Client: How does a small protein grip a surface that mixes tyrosine rings and acidic groups on helices with a glycine-containing loop? My target is an ASCH domain-containing protein from Methylophilaceae.

Its sequence is: MSNTPTLFPKGLTKALSLKQPYAWLIANGYLLVDDRTWGTQYRGPILIHASKGLYEVYYDYLKSNTDIPLPDKDKLEYGGVVGIANLVLCCLPGDLPKNISRQQRAHFGGVHQEYFGFLFEQARPVALMPCRGKLGIFEINIDELLAAPPAAQAELF

My starting minibinder, 67 residues long, is: ELLNRFMRYKEDKDGNPYLLIIDYRKIGDKYYKIVSIVYKDENGKLKVKSKTFELKEEQVAELKRIR

Predicted structure:
Amino acid sequence: MSNTPTLFPKGLTKALSLKQPYAWLIANGYLLVDDRTWGTQYRGPILIHASKGLYEVYYDYLKSNTDIPLPDKDKLEYGGVVGIANLVLCCLPGDLPKNISRQQRAHFGGVHQEYFGFLFEQARPVALMPCRGKLGIFEINIDELLAAPPAAQAELF
Amino acid sequence: ELLNRFMRYKEDKDGNPYLLIIDYRKIGDKYYKIVSIVYKDENGKLKVKSKTFELKEEQVAELKRIR
Repeated sequence: MSNTPTLFPKGLTKALSLKQPYAWLIANGYLLVDDRTWGTQYRGPILIHASKGLYEVYYDYLKSNTDIPLPDKDKLEYGGVVGIANLVLCCLPGDLPKNISRQQRAHFGGVHQEYFGFLFEQARPVALMPCRGKLGIFEINIDELLAAPPAAQAELF
Repeated sequence: ELLNRFMRYKEDKDGNPYLLIIDYRKIGDKYYKIVSIVYKDENGKLKVKSKTFELKEEQVAELKRIR
């Protein structure tokens, strides 16, 4: 196991779509939690899909106020899978278990109990695999995506 | 000491984007809520407005109960 550049699950694989820079931050391990108004019981491998939007104020804030090595805006990737991680927890902040690390705990939302935090571990970036996103947790046939020509380049025009 | 942070991308009623940051901090024996709004001005420059509120005993008790 000394050389494992990227290991994907086989077949249908769960995915979650996020706007930039969230997708990049999670895929590269700078953000550990994504919050949503809905939850899931799914735990396990999950593809990080970058949708076609940018939260520009958030990007600019991070670029100006942190040492996070964000790519320039024009180098961020959109419209496809950009990472893979392991979804290990999904809960409201009031239900947070005691056995998570202090770093993980700091990434959960505040006292706002309306937002489910999705906790990711072992996130890693992957080369963009163009595909459409969907709401919620959806499935991608990763074998077909890895075999397909880059149809998303035609969609960028 | 930062106890908790809530950050959420928002838009005002006119569609202008901003970032809401709510921090809960312990400084010495006192607890504070710091509400910040990050936005772009007319020239596209990033600005931050903040207000700091010292928490009352009941608010501190609630914060400790949740966290």

Consultant: It has to cover nonpolar surface while leaving polar groups with partners or access to water. All structures and binding effects discussed here are computed, not measured. Each step is compared with the parent, the best design so far.

Client: What happens with L46S and Q59D in the binder?

Consultant: Predicted binding is greatly reduced, and the parent stays. L46, on strand 4, rests against target D60, while Q59, on the helix, has no steady partner. The variant cannot be placed reliably. Serine may be too small to replace leucine's packing, but the added acid could also matter.

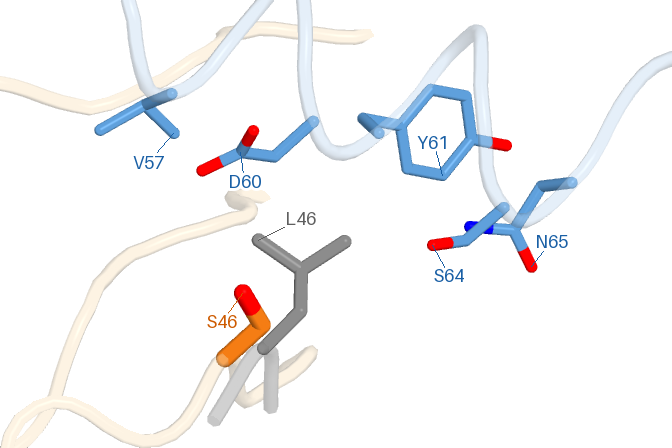
L46S near target D60 and Y61, with the old side chain gray, the new one orange and target residues blue. Here and below, any dashes link polar atoms that lie close in one sampled model; the text counts only contacts that most of the models share.

Client: What about R8K on strand 1 and V38Y on strand 3?

Consultant: This is a better predicted binder and becomes the parent. Lysine keeps arginine's packing against target Y115, but hydrogen-bonds to the target D35 backbone instead of Y115. Y38 lies against target Y61, giving up valine's contact with V57. Binder R5 also gains a hydrogen bond to target Y61. Neither mutation can take sole credit.

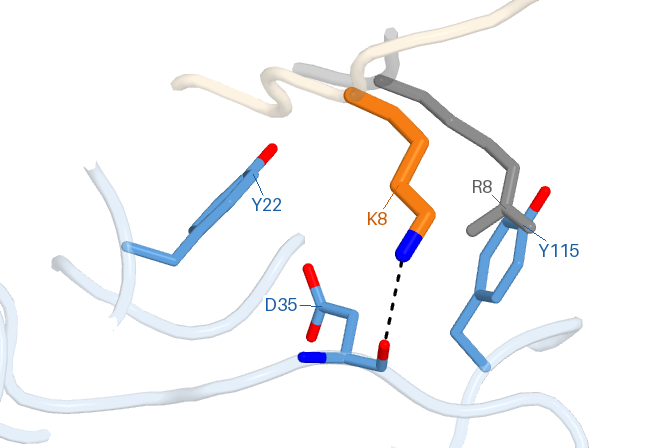
R8K with target Y22, D35 and Y115.

Client: And L19T with E62Y?

Consultant: The pair is computed to be strongly unfavorable and is dropped. L19, on strand 2, sits against target Y58 and Y61, whereas E62, on the helix, only grazes target Q113. No dependable binding arrangement remains, plausibly because short, polar threonine covers those rings poorly, though E62Y may contribute.

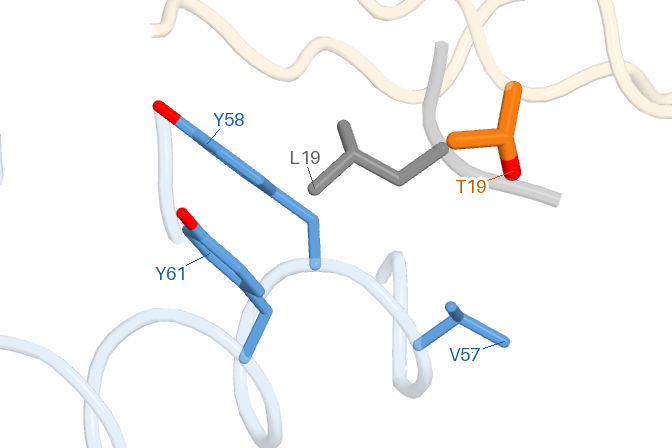
L19T beside target V57, Y58 and Y61.

Client: How do F6I and Y38A fare?

Consultant: They are expected to reduce affinity sharply, so neither is kept. F6, on strand 1, meets target G109, H112 and Y115, and binder Y38 meets target Y61. Removing rings from both the loop and helix sides of the site may explain why the model cannot settle on a complex.

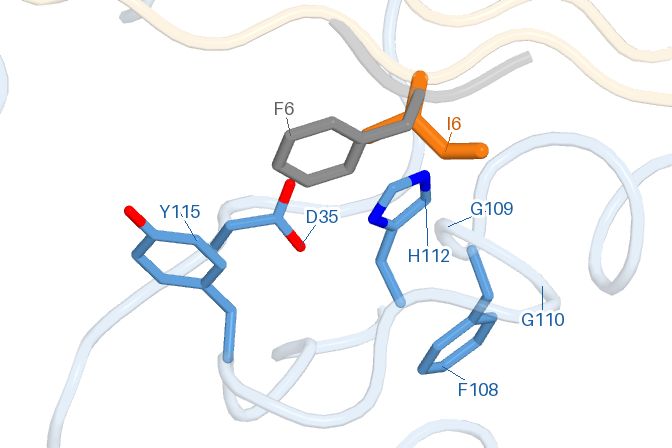
F6I, overlaid on the parent's pose, near target G109, H112 and Y115.

Client: What does F6Q do alone?

Consultant: Predicted binding is greatly reduced, and F6 stays. With glutamine, the binder has no convincing placement. This single mutation suggests that the target loop needs a broad nonpolar face, which a flexible amide cannot supply.

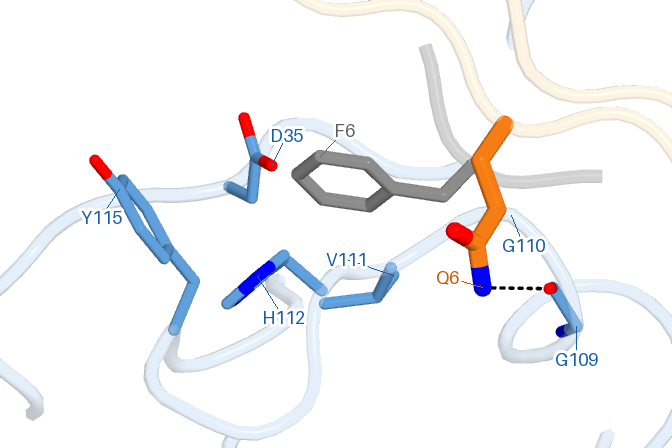
F6Q among target G109, H112 and Y115.

Client: And L19M together with Y38V?

Consultant: That makes a much poorer predicted binder, which is set aside. Both parent residues touch target Y61, with L19 also reaching target Y58, and the variant's position is uncertain. Valine was compatible with the starting complex, so suspicion leans toward methionine, more flexible than leucine, without isolating it.

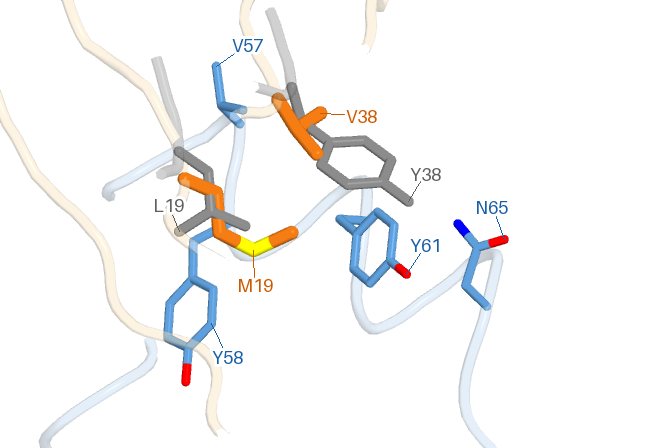
L19M and Y38V with target V57, Y58 and Y61.

Client: What comes of R5Y, on strand 1?

Consultant: Predicted binding is reduced, so R5 is retained. Arginine hydrogen-bonds to target Y61, and the tyrosine variant yields no trustworthy complex. A rigid ring may be unable to put its hydroxyl where arginine's long chain puts a donor.

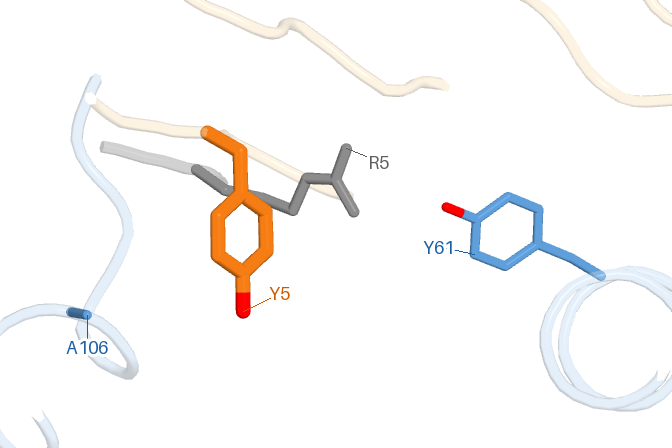
R5Y near target Y61 and A106.

Client: What about R67K, at the binder's tail?

Consultant: It is computed to be unfavorable and is not kept. R67 lies near target R102, a like charge. Lysine, still positive, brushes target R105, and the salt bridge from binder E1 to target R102 disappears. Another cation may offer little relief beside these arginines.

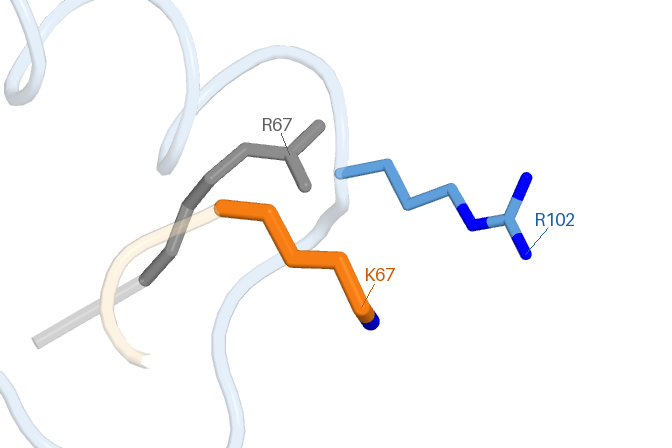
R67K beside target R102.

Client: And E62K with R67L?

Consultant: Predicted binding is improved, and both mutations enter the parent. K62 loses glutamate's faint contact with target Q113, while L67 just reaches target R105. Removing the repulsion with target R102 is a plausible reason, although E62K could contribute. The binder's E1 salt bridge is lost here too, so its loss need not be decisive.

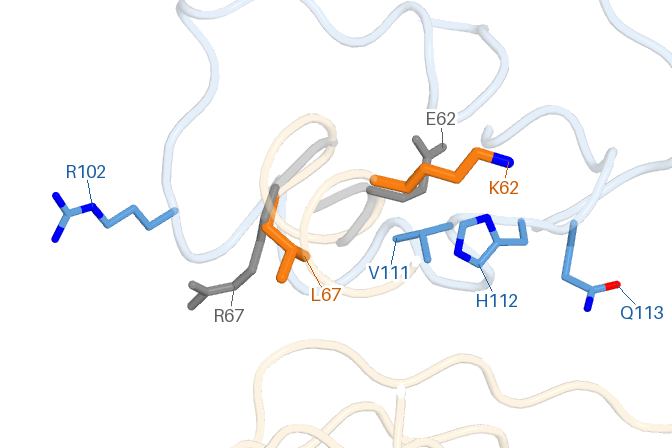
R67L and E62K with target R102, V111, H112 and Q113.

Client: How does F6D turn out?

Consultant: It is expected to reduce affinity greatly and is rejected. In this parent, F6 lies against target G109, Q113 and Y115; with aspartate, no reliable complex emerges. Losing the ring and pulling a charge out of water are both likely to be costly.

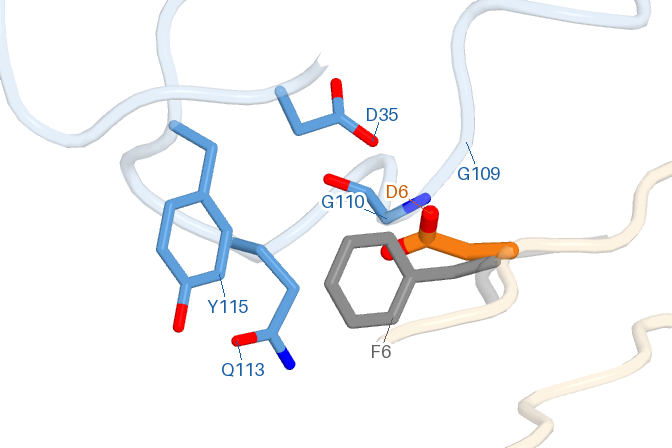
F6D, overlaid on the parent's pose, near target D35, G109 and Y115.

Client: What about R5S and L67Y?

Consultant: The result is a poorer predicted binder, so the parent stands. Y67 gains a hydrogen bond to the target G109 backbone, but S5 loses arginine's bond to target Y61. Bonds from binder K8 to target D35 and binder K10 to target Y115 also vanish. The losses along strand 1 apparently outweigh the gain at the tail.

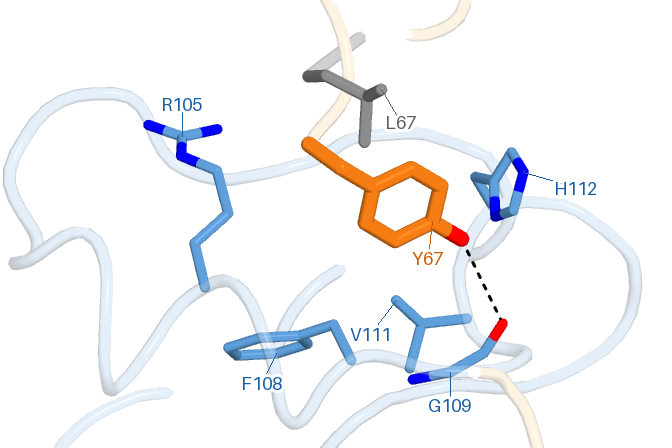
L67Y near target R105, F108 and G109.

Client: And K10E on strand 1 with K40Y on strand 3?

Consultant: Predicted binding is essentially unchanged, and the parent is kept. E10 loses the bond to target Y115. K40's salt bridges with target E56 and D60, and its closeness to positive target K73, give way to tyrosine packing and hydrogen bonds with target D60 and the E56 and V57 backbones. The binder shifts, gaining bonds to target R105 and A106 while its F6 and K8 leave target Y115. Gains and losses seem to cancel.

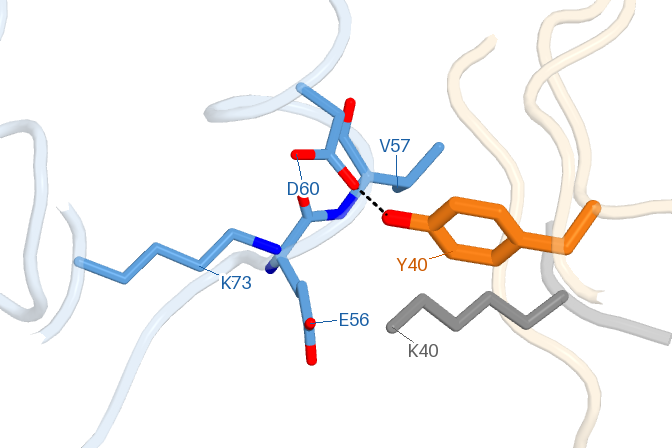
K40Y with target E56, V57, D60 and K73.

Client: What does Y9N do, on strand 1?

Consultant: It is expected to enhance affinity greatly and gives the new parent. Both residues lie against target Y55. Tyrosine bonds to target Y22 through its backbone, whereas asparagine uses its side chain. A compact amide may fit this spot better than a bulky ring. Still, binder K8 and K10 lose hydrogen bonds, so the contacts do not fully explain the size of the gain.

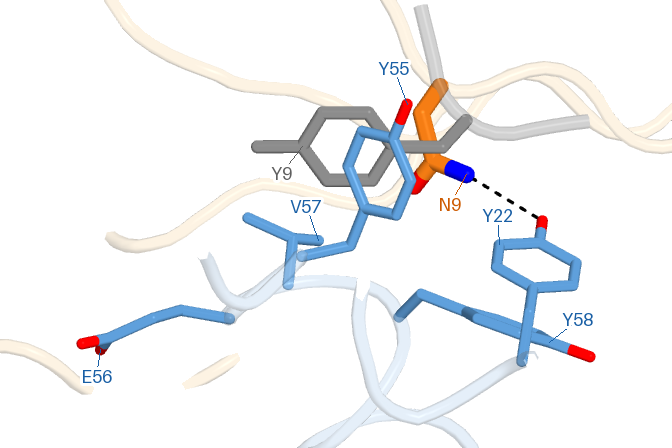
Y9N beside target Y22 and Y55.

Client: How about N9L with Y24R?

Consultant: Predicted binding is greatly reduced, and both are discarded. Leucine still touches target Y55, but its side chain cannot hydrogen-bond to target Y22. On strand 2, arginine loses tyrosine's contact with target V111. Binder I66 also leaves V111, and binder F6 leaves target Y115. A new salt bridge from binder K8 to target D35 evidently does not compensate. Either mutation could be responsible.

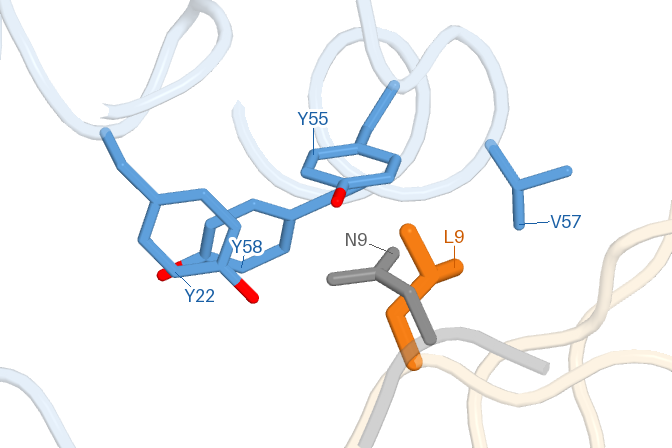
N9L beside target Y22 and Y55.

Client: And L19F with L46K?

Consultant: They are computed to be unfavorable, so both leucines stay. F19 adds target V57 to its contacts with Y58 and Y61, but K46 keeps only target D60, and both it and binder M7 lose target Y61. Poorer coverage of that ring may be the cost. Lysine makes no salt bridge with the nearby acid in return.

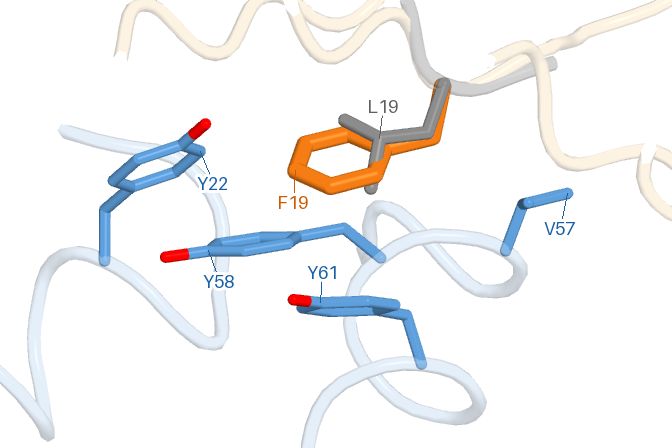
L19F among target V57, Y58 and Y61.

Client: What happens with Y24R and I66S?

Consultant: This is a far poorer predicted binder and is not carried forward. Y24 and the helix residue I66 both cover target V111, and neither replacement makes a steady contact. Polar side chains probably leave that nonpolar group uncovered, though their separate effects are unknown.

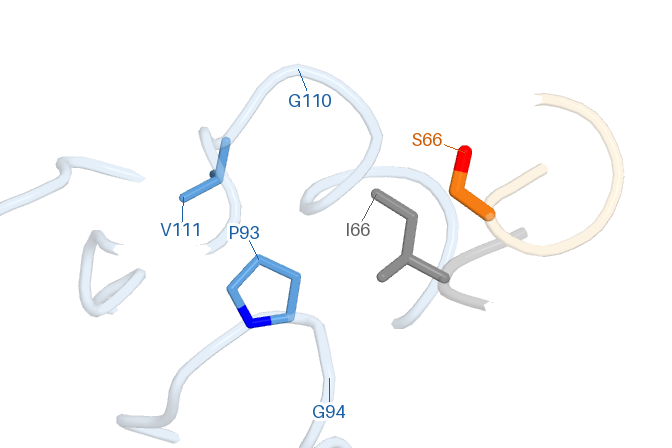
I66S near target G94, G110 and V111.

Client: And M7I with Y24A?

Consultant: Predicted binding is about the same, and the parent remains. On strand 1, isoleucine keeps methionine's contact with target Y58 but not Y61, while A24 no longer reaches target V111. Y24's packing therefore looks dispensable here. The losses with Y24R may instead reflect arginine itself or the accompanying N9L and I66S.

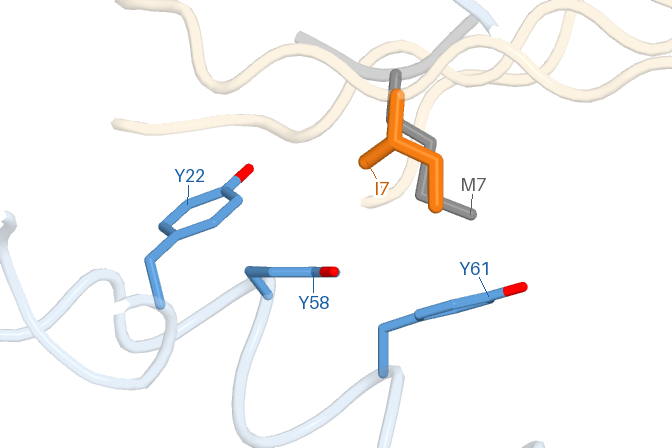
M7I with target Y22, Y58 and Y61.

Client: What about Y38V by itself?

Consultant: It is computed to be roughly neutral, so Y38 stays. Valine touches target V57 as well as Y61, while binder M7 loses Y61. A ring seems unnecessary here. That hints that R8K and L19M mattered more in the earlier valine and tyrosine exchanges, although those steps have different parents.

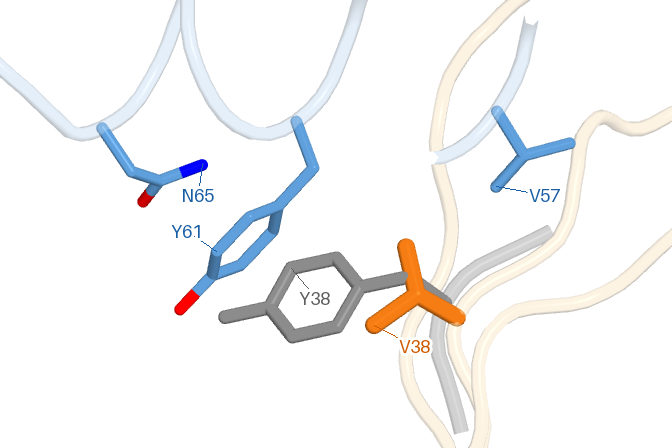
Y38V near target V57, Y61 and N65.

Client: How does R5W fare?

Consultant: It is expected to reduce affinity severely, and arginine is kept. Tryptophan replaces the residue that hydrogen-bonds to target Y61, and the binder can no longer be placed with confidence. As with tyrosine and serine, it may lack arginine's combination of reach, flexibility and charge.

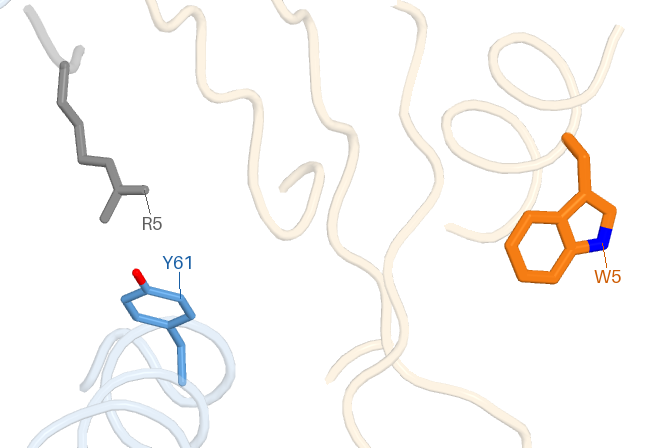
R5W, overlaid on the parent's pose, beside target Y61.

Client: Which design ranks highest overall?

Consultant: The one carrying R8K, Y9N, V38Y, E62K and R67L. It is a far better predicted binder than the start, with a confidently modelled interface.

Its sequence is: ELLNRFMKNKEDKDGNPYLLIIDYRKIGDKYYKIVSIYYKDENGKLKVKSKTFELKEEQVAKLKRIL

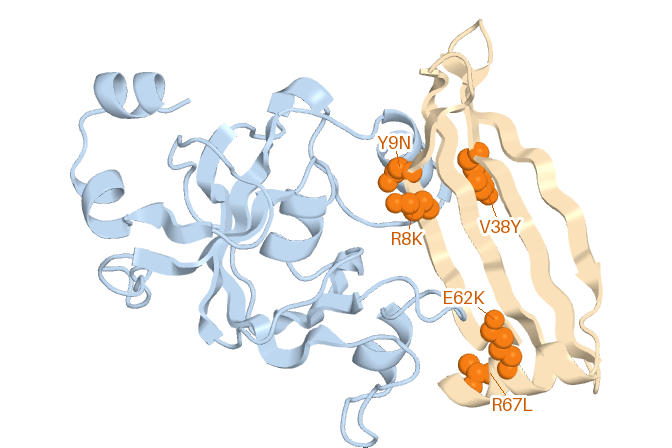
The whole final complex, with the target pale blue, the binder pale orange and side chains that differ from the start as orange spheres.

Client: So what does this target want from a binder?

Consultant: On strand 1, the predictions favor arginine at 5 to bond with target Y61, phenylalanine at 6 against target G109, G110 and Y115, and asparagine at 9 to bond with target Y22. Single mutations support each choice.

Paired mutations suggest, less firmly, leucines at 19 and 46 around target Y61, a nonpolar residue at 66 against target V111, lysine at 8 beside target Y115, and leucine rather than a cation at 67. Position 38 accepts tyrosine or valine, and 7, 10, 24 and 40 show some latitude.

The predictions disfavor polar replacements at 6, aromatic rings at 5, and combinations that put small polar residues at 19, 46 or 66, or arginine at 24. They also caution against judging a mutation by one new hydrogen bond or salt bridge when contacts elsewhere are lost.